# Substitutions in a nanobody against leukocyte cysteine proteinase inhibitor 1-like

The target is leukocyte cysteine proteinase inhibitor 1-like from sharks (Selachii).

Target sequence: MEPSQCVLGGFGTVQAVSEEIQDLAQKVKPQVESKLNCKLGIFHAISYRSQVVSGMNYTLKVVVGRGDDYIHMNVHQPLACSGDPAKLTGVQAGKKLFDDI

Starting nanobody, numbered sequentially along its chain: EVQLLESGGGEVQPGGSLRLSCAASGFTFSNYIMSWYRQAPGKQREWVSTIYLGGLILYAESVKGRFTISRDNAKNTLYLQMSSLRAEDTAVYYCAKAVVVAPGESVDGDRPYWGQGTLVTVKP

Structure prediction before any mutation:
Amino acid sequence: MEPSQCVLGGFGTVQAVSEEIQDLAQKVKPQVESKLNCKLGIFHAISYRSQVVSGMNYTLKVVVGRGDDYIHMNVHQPLACSGDPAKLTGVQAGKKLFDDI
Amino acid sequence: EVQLLESGGGEVQPGGSLRLSCAASGFTFSNYIMSWYRQAPGKQREWVSTIYLGGLILYAESVKGRFTISRDNAKNTLYLQMSSLRAEDTAVYYCAKAVVVAPGESVDGDRPYWGQGTLVTVKP
């Protein structure tokens, strides 16, 4: 059994953030700031899960505050051929490093 | 099996210094975010510091400027250098492993783990 197999219709395992996923997080950051009505000085994605859909769904853990302050954010990345940008589809604030995504 | 073994705790006078170590095994140490937490008697466990991959380091406000987190990936060891210690720093200090953070590292059932703790006592 392959340890990194993605489950269709569900989210896969937690993965480390690549440069591409960090770039995705940064592109979505203005939407997070708008939804939370604040500016975020610290904003670094540290882990994520993904789900294959028509495009990709991501759940990202992002360190956002001083200290042990995280958010979990849901992002939909449409298929590249659509031309549509990634969209924030949910945010949960008040998370800790060890809260599951 | 993941193991995190803290050492270096002890008694120290206010203003003194200690260096805590956390020996890690059972996982690819260099791929993981590592943290220090502490728990004083009768209190909830409190975050102290986290070292992220890529060089980001964050500290709790109460320890900023006095504590320094570092890691030695060749020795699979996490460190906390504590200086200017105060009575309120008295606690059991725990090393902690976060869930996977390196590209391509994905393990079913990967979970955060805590060490056994090492006691630091700052005496008046």

All structures and binding outcomes here are computed from models of the target–binder complex, not measured.

## Trial 1

Binder Ser35 grazes target Leu97, and binder Leu58 grazes target Ile42, Val63 and Gly67. What does Ser35Glu/Leu58Met do?

Result: The pair is predicted to strongly destabilize the complex, so the starting design remains the baseline. No reliable pose emerges. Burying glutamate's charge near a leucine could be costly, but either substitution may be responsible.

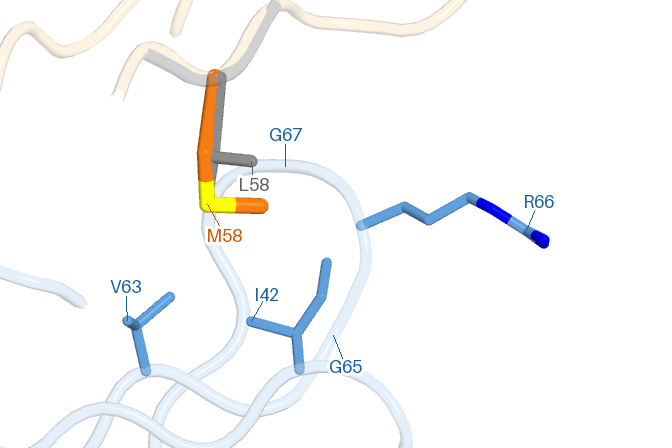
Leu58Met laid onto the baseline pose, with the old side chain gray, the new one orange and target residues, including Ile42, Val63 and Gly67, blue. In every panel, a dashed line is a polar contact in that particular model; some don't hold up in repeat predictions, and the text doesn't count them.

## Trial 2

Ala102, in the binder's CDR3 loop, lightly touches target Ala16. How does Ala102Tyr fare?

Result: It is predicted to destabilize the complex. The new contacts are uncertain, but this spot may lack room for an aromatic ring.

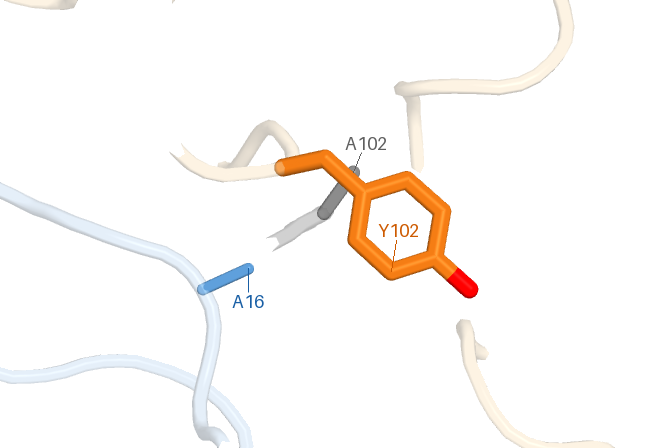
Ala102Tyr beside target Ala16.

## Trial 3

Binder Leu58 skims target Ile42, Val63 and Gly67, while binder Ala102 skims target Ala16. What follows from Leu58Tyr/Ala102Gly?

Result: Strong destabilization is predicted, with no dependable pose. Tyrosine might crowd the CDR2 edge, or glycine might loosen CDR3.

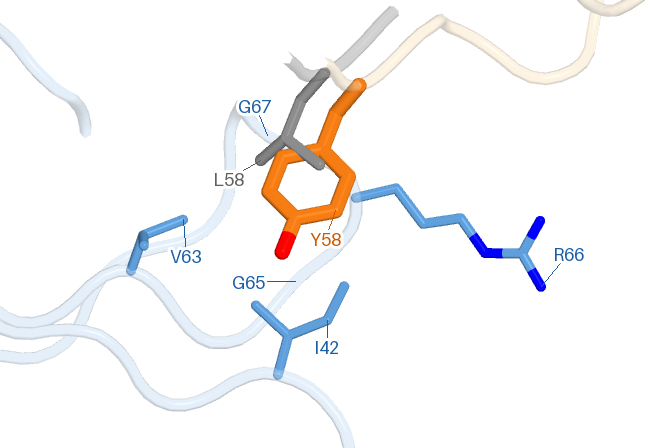
Leu58Tyr near target Ile42, Val63 and Gly67.

## Trial 4

Leu56 in the binder's CDR2 rests against target His44. What is the effect of Leu56Asn?

Result: This substitution alone is predicted to greatly destabilize the complex, and the binder's placement becomes uncertain. Asparagine is similar in shape but polar, so it probably covers the histidine ring less favorably.

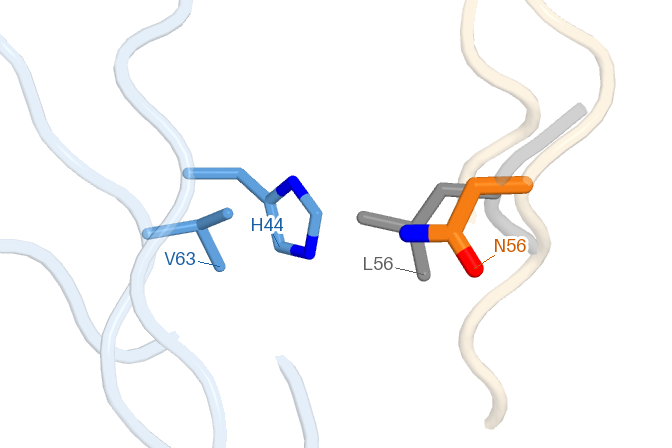
Leu56Asn laid onto the baseline pose, with target His44 and Val63.

## Trial 5

Binder Tyr52, in CDR2, lies against target Ile46, Val63 and Tyr70 and hydrogen-bonds to Tyr70. What happens with Tyr52Trp?

Result: The complex is predicted to be far less stable, and no clear pose forms. Tryptophan is larger and lacks the hydroxyl, so it may disrupt both the fit and the hydrogen bond.

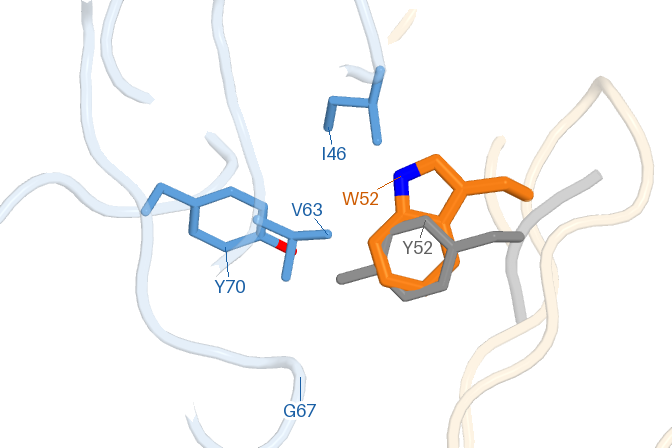
Tyr52Trp among target Ile46, Val63 and Tyr70.

## Trial 6

Binder Ile33, in CDR1, packs against target Ile46, while binder Pro103 brushes target Ala16 and Val17. How does Ile33Trp/Pro103Val compare with the baseline?

Result: It is predicted to sharply destabilize the complex. Without a trustworthy pose, crowding at Ile46 and loss of proline's rigidity are both only possibilities.

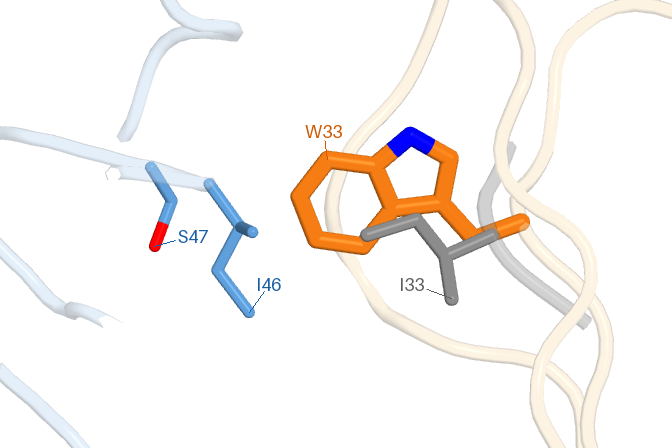
Ile33Trp beside target Ile46 and Ser47.

## Trial 7

Binder Tyr52 contacts target Ile46, Val63 and Tyr70, and binder Asp108 just reaches target Thr13. What does Tyr52Ile/Asp108Leu do?

Result: The prediction is severe destabilization, with the pose unresolved. Together with trial 5, this suggests that hydrophobicity alone is insufficient at position 52, although Asp108Leu may contribute.

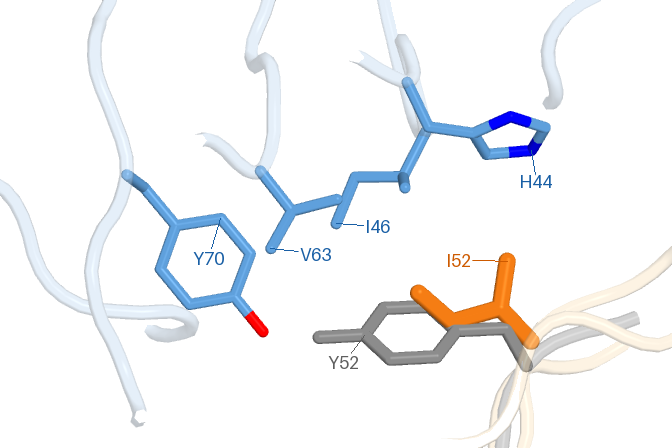
Tyr52Ile with target His44, Ile46, Val63 and Tyr70.

## Trial 8

In the binder's CDR3, Val101 grazes target Ala16 and Asp108 grazes target Thr13. What comes of Val101Pro/Asp108Ser?

Result: The pair is predicted to stabilize the complex and enters the baseline. Pro101 packs against target Gln15, while Ser108 still only grazes Thr13. Proline may hold the loop in a useful shape, though removing aspartate's charge could also help.

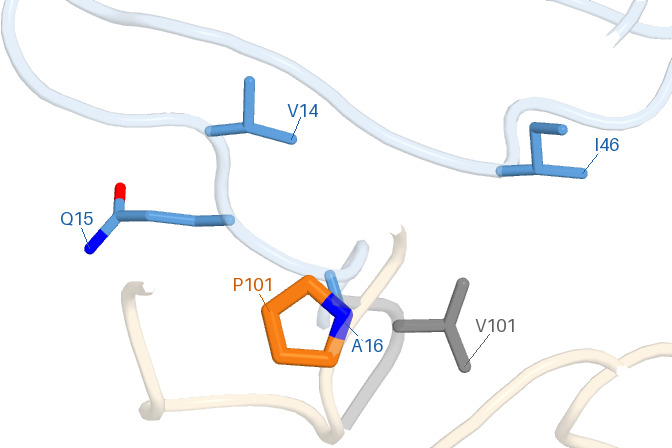
Val101Pro near target Val14, Gln15 and Ala16.

## Trial 9

Binder Ala98 sits against target Leu97 and Phe98. Binder Ser106 hydrogen-bonds to target Thr13 and packs against Gln15. How does Ala98Tyr/Ser106Pro fare?

Result: Stabilization is predicted, and both substitutions carry forward. Tyr98 keeps alanine's partners, reaches target Lys61 and hydrogen-bonds to target Ser47. Pro106 has no lasting contact, but binder Val100 gains packing against Gln15. Tyrosine plausibly fills unused space, while proline may reshape the loop.

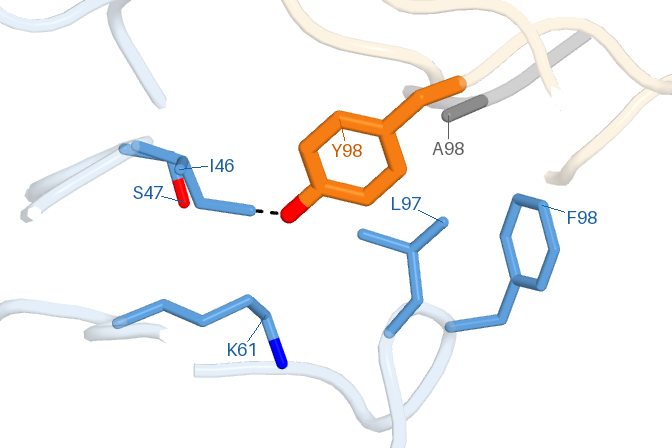
Ala98Tyr among target Ser47, Lys61, Leu97 and Phe98.

## Trial 10

Binder Ile33 rests on target Ile46, and binder Leu58 skims target Ile42, Val63, Gly65 and Gly67. What is the effect of Ile33Met/Leu58Val?

Result: The pair is predicted to strongly destabilize the complex. Met33 keeps Ile46 and adds target Leu97, while Val58 settles against Gly67. These contacts do not explain the loss.

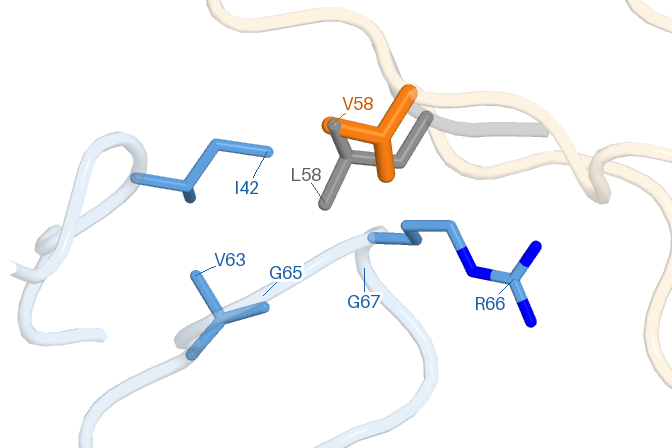
Leu58Val near target Ile42, Val63 and Gly67.

## Trial 11

Binder Tyr98 hydrogen-bonds to target Ser47 and packs against Lys61, Leu97 and Phe98. Binder Pro101 now only brushes target Ala16. What does Tyr98Phe/Pro101Thr do?

Result: It is predicted to destabilize the complex. The binder's new phenylalanine keeps the packing but loses the Ser47 bond, while Thr101 forms a backbone-to-backbone hydrogen bond with Ala16. Losing the hydroxyl, or proline's rigidity, may outweigh that gain.

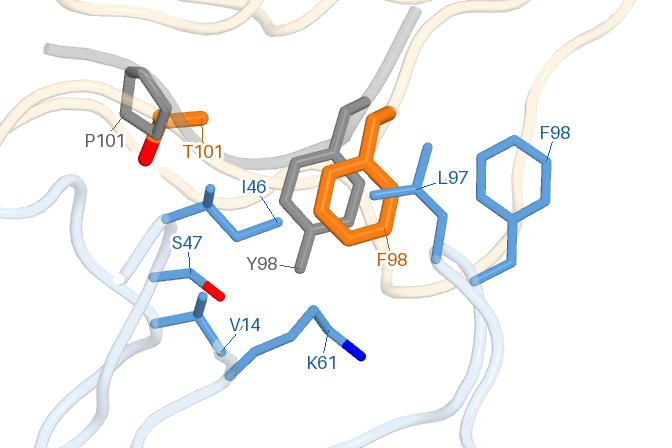
Tyr98Phe/Pro101Thr with target Val14, Ser47, Lys61, Leu97 and Phe98.

## Trial 12

Binder Tyr98 spans target Ser47, Lys61, Leu97 and Phe98, and binder Val100 nestles against target Val14, Gln15, Ala16 and Ser47. What happens with Tyr98His/Val100Ala?

Result: The complex is predicted to be destabilized. His98 retains only Leu97 and Phe98, and Ala100 merely grazes target Ala16 and Ile46. These smaller side chains probably give up too much contact, even though binder Pro101 gains a backbone hydrogen bond to Ala16 and binder Lys64 no longer lies near the like-charged target Arg66.

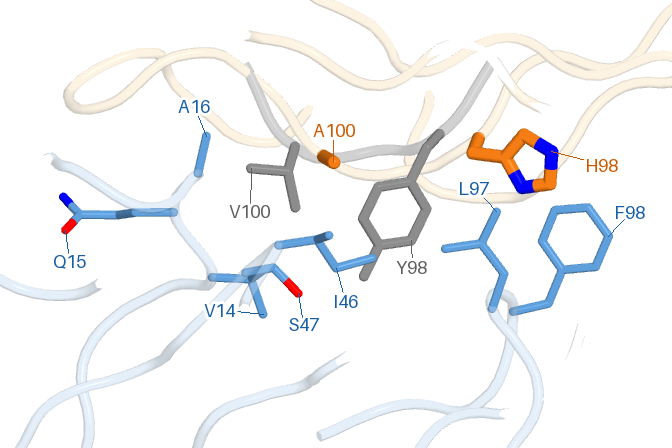
Tyr98His/Val100Ala with target Val14, Gln15, Ala16, Ser47, Leu97 and Phe98.

## Trial 13

Binder Ile33 and Tyr52 share target Ile46, and Tyr52 also engages target Val63 and Tyr70. How does Ile33Met/Tyr52Trp compare with the baseline?

Result: A large destabilization is predicted, without a reliable pose. Tyr52Trp was damaging alone in trial 5 and may be sufficient to explain it.

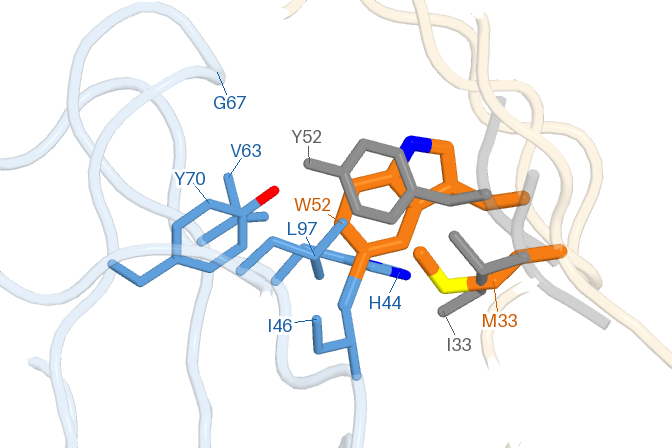
Ile33Met/Tyr52Trp near target Ile46, Val63, Tyr70 and Leu97.

## Trial 14

Phe29, in the binder's CDR1, makes no consistent contact with the target. What follows from Phe29Val?

Result: The substitution is predicted to stabilize the complex and joins the baseline. Val29 has no consistent target partner either, so contacts offer no explanation. An indirect effect on CDR1's shape is possible.

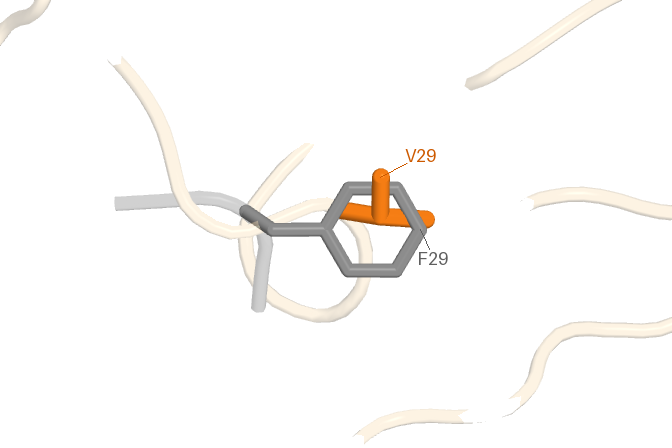
Phe29Val, with no target residue near enough to draw.

## Trial 15

Binder Lys97 lightly touches target Phe98, and binder Val100 lies against target Val14, Gln15 and Ala16. What does Lys97Tyr/Val100Tyr do?

Result: It is predicted to greatly destabilize the complex. Tyr97 still only grazes Phe98, Tyr100 meets target Val14 and Ser47, and the pose shifts. Binder Ile33, Leu58 and Pro103 gain packing against target Leu97, Val63 and Thr13, respectively. However, binder Ala96 loses target Phe98, and binder Tyr98 loses both its bond and its packing with Ser47. The added bulk may push CDR3 out of place.

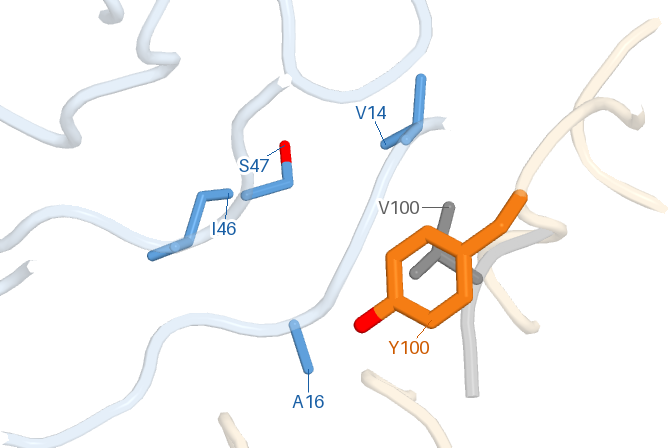
Val100Tyr with target Val14, Ala16, Ile46 and Ser47, the old binder laid onto the new pose.

## Trial 16

Binder Tyr98 contacts target Ser47, Lys61, Leu97 and Phe98, and binder Pro112 also rests on that phenylalanine. What comes of Tyr98Gly/Pro112Ala?

Result: Strong destabilization is predicted. Gly98 scarcely reaches target Phe98, whereas Ala112 still packs against it. Binder Val100 trades target Val14 and Gln15 for Ser47. Removing tyrosine's side chain seems the likelier cause, though the substitutions are not separated.

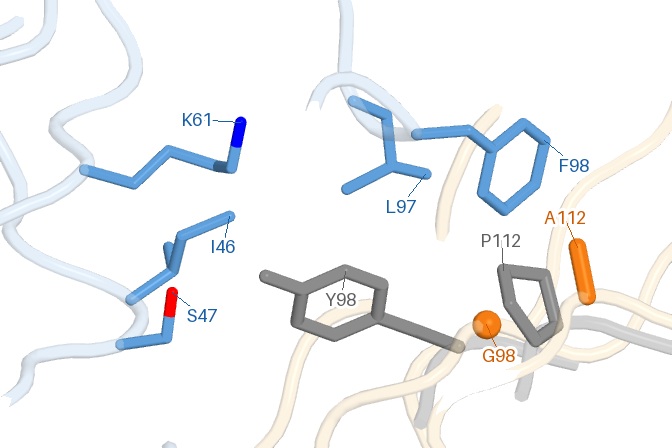
Tyr98Gly/Pro112Ala with target Ser47, Lys61, Leu97 and Phe98.

## What this target wants

The best design carries Phe29Val/Ala98Tyr/Val101Pro/Ser106Pro/Asp108Ser. It is predicted to form a far more stable complex than the starting nanobody, and its interface is modeled with moderate confidence.

Final sequence: EVQLLESGGGEVQPGGSLRLSCAASGFTVSNYIMSWYRQAPGKQREWVSTIYLGGLILYAESVKGRFTISRDNAKNTLYLQMSSLRAEDTAVYYCAKYVVPAPGEPVSGDRPYWGQGTLVTVKP

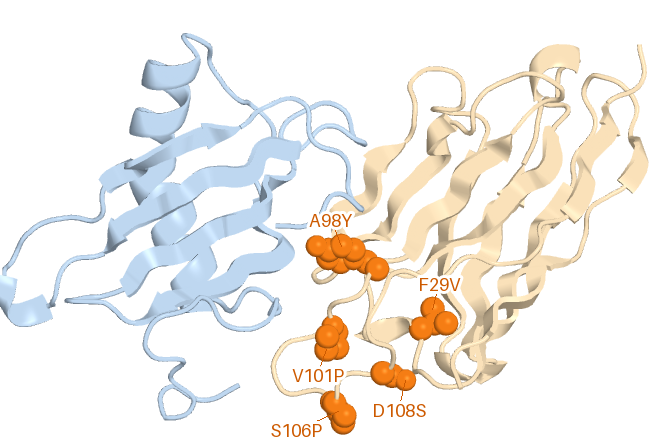
The whole final complex, with the target pale blue, the binder pale orange and side chains that differ from the start as orange spheres.

The predictions favor nonpolar and aromatic cover for the target's strands: binder Ile33 on Ile46, Leu56 on His44, and Tyr52 on Ile46, Val63 and Tyr70, with a hydrogen bond to Tyr70. Single substitutions support Tyr52 and Leu56 most directly.

In CDR3, they favor tyrosine at 98, whose ring meets target Lys61, Leu97 and Phe98 and whose hydroxyl can bond to Ser47. They also favor a compact valine at 100 against target Val14, Gln15 and Ala16, along with prolines at 101 and 106 and serine at 108. All these preferences come from paired substitutions, whereas Val29 helps on its own, away from the interface.

Binder Tyr37, Ala96, Pro112 and Trp114 surround target Phe98, binder Trp47 covers target Arg66, Gly67 and Asp68, and binder Pro103 meets target Ala16. None of these binder positions is tested alone.

The predictions disfavor tryptophan at 52, polar asparagine at 56 and bulky tyrosine at 102, as well as every tested pair that replaces binder Ile33, Leu58, Tyr98 or Val100, even when new contacts appear.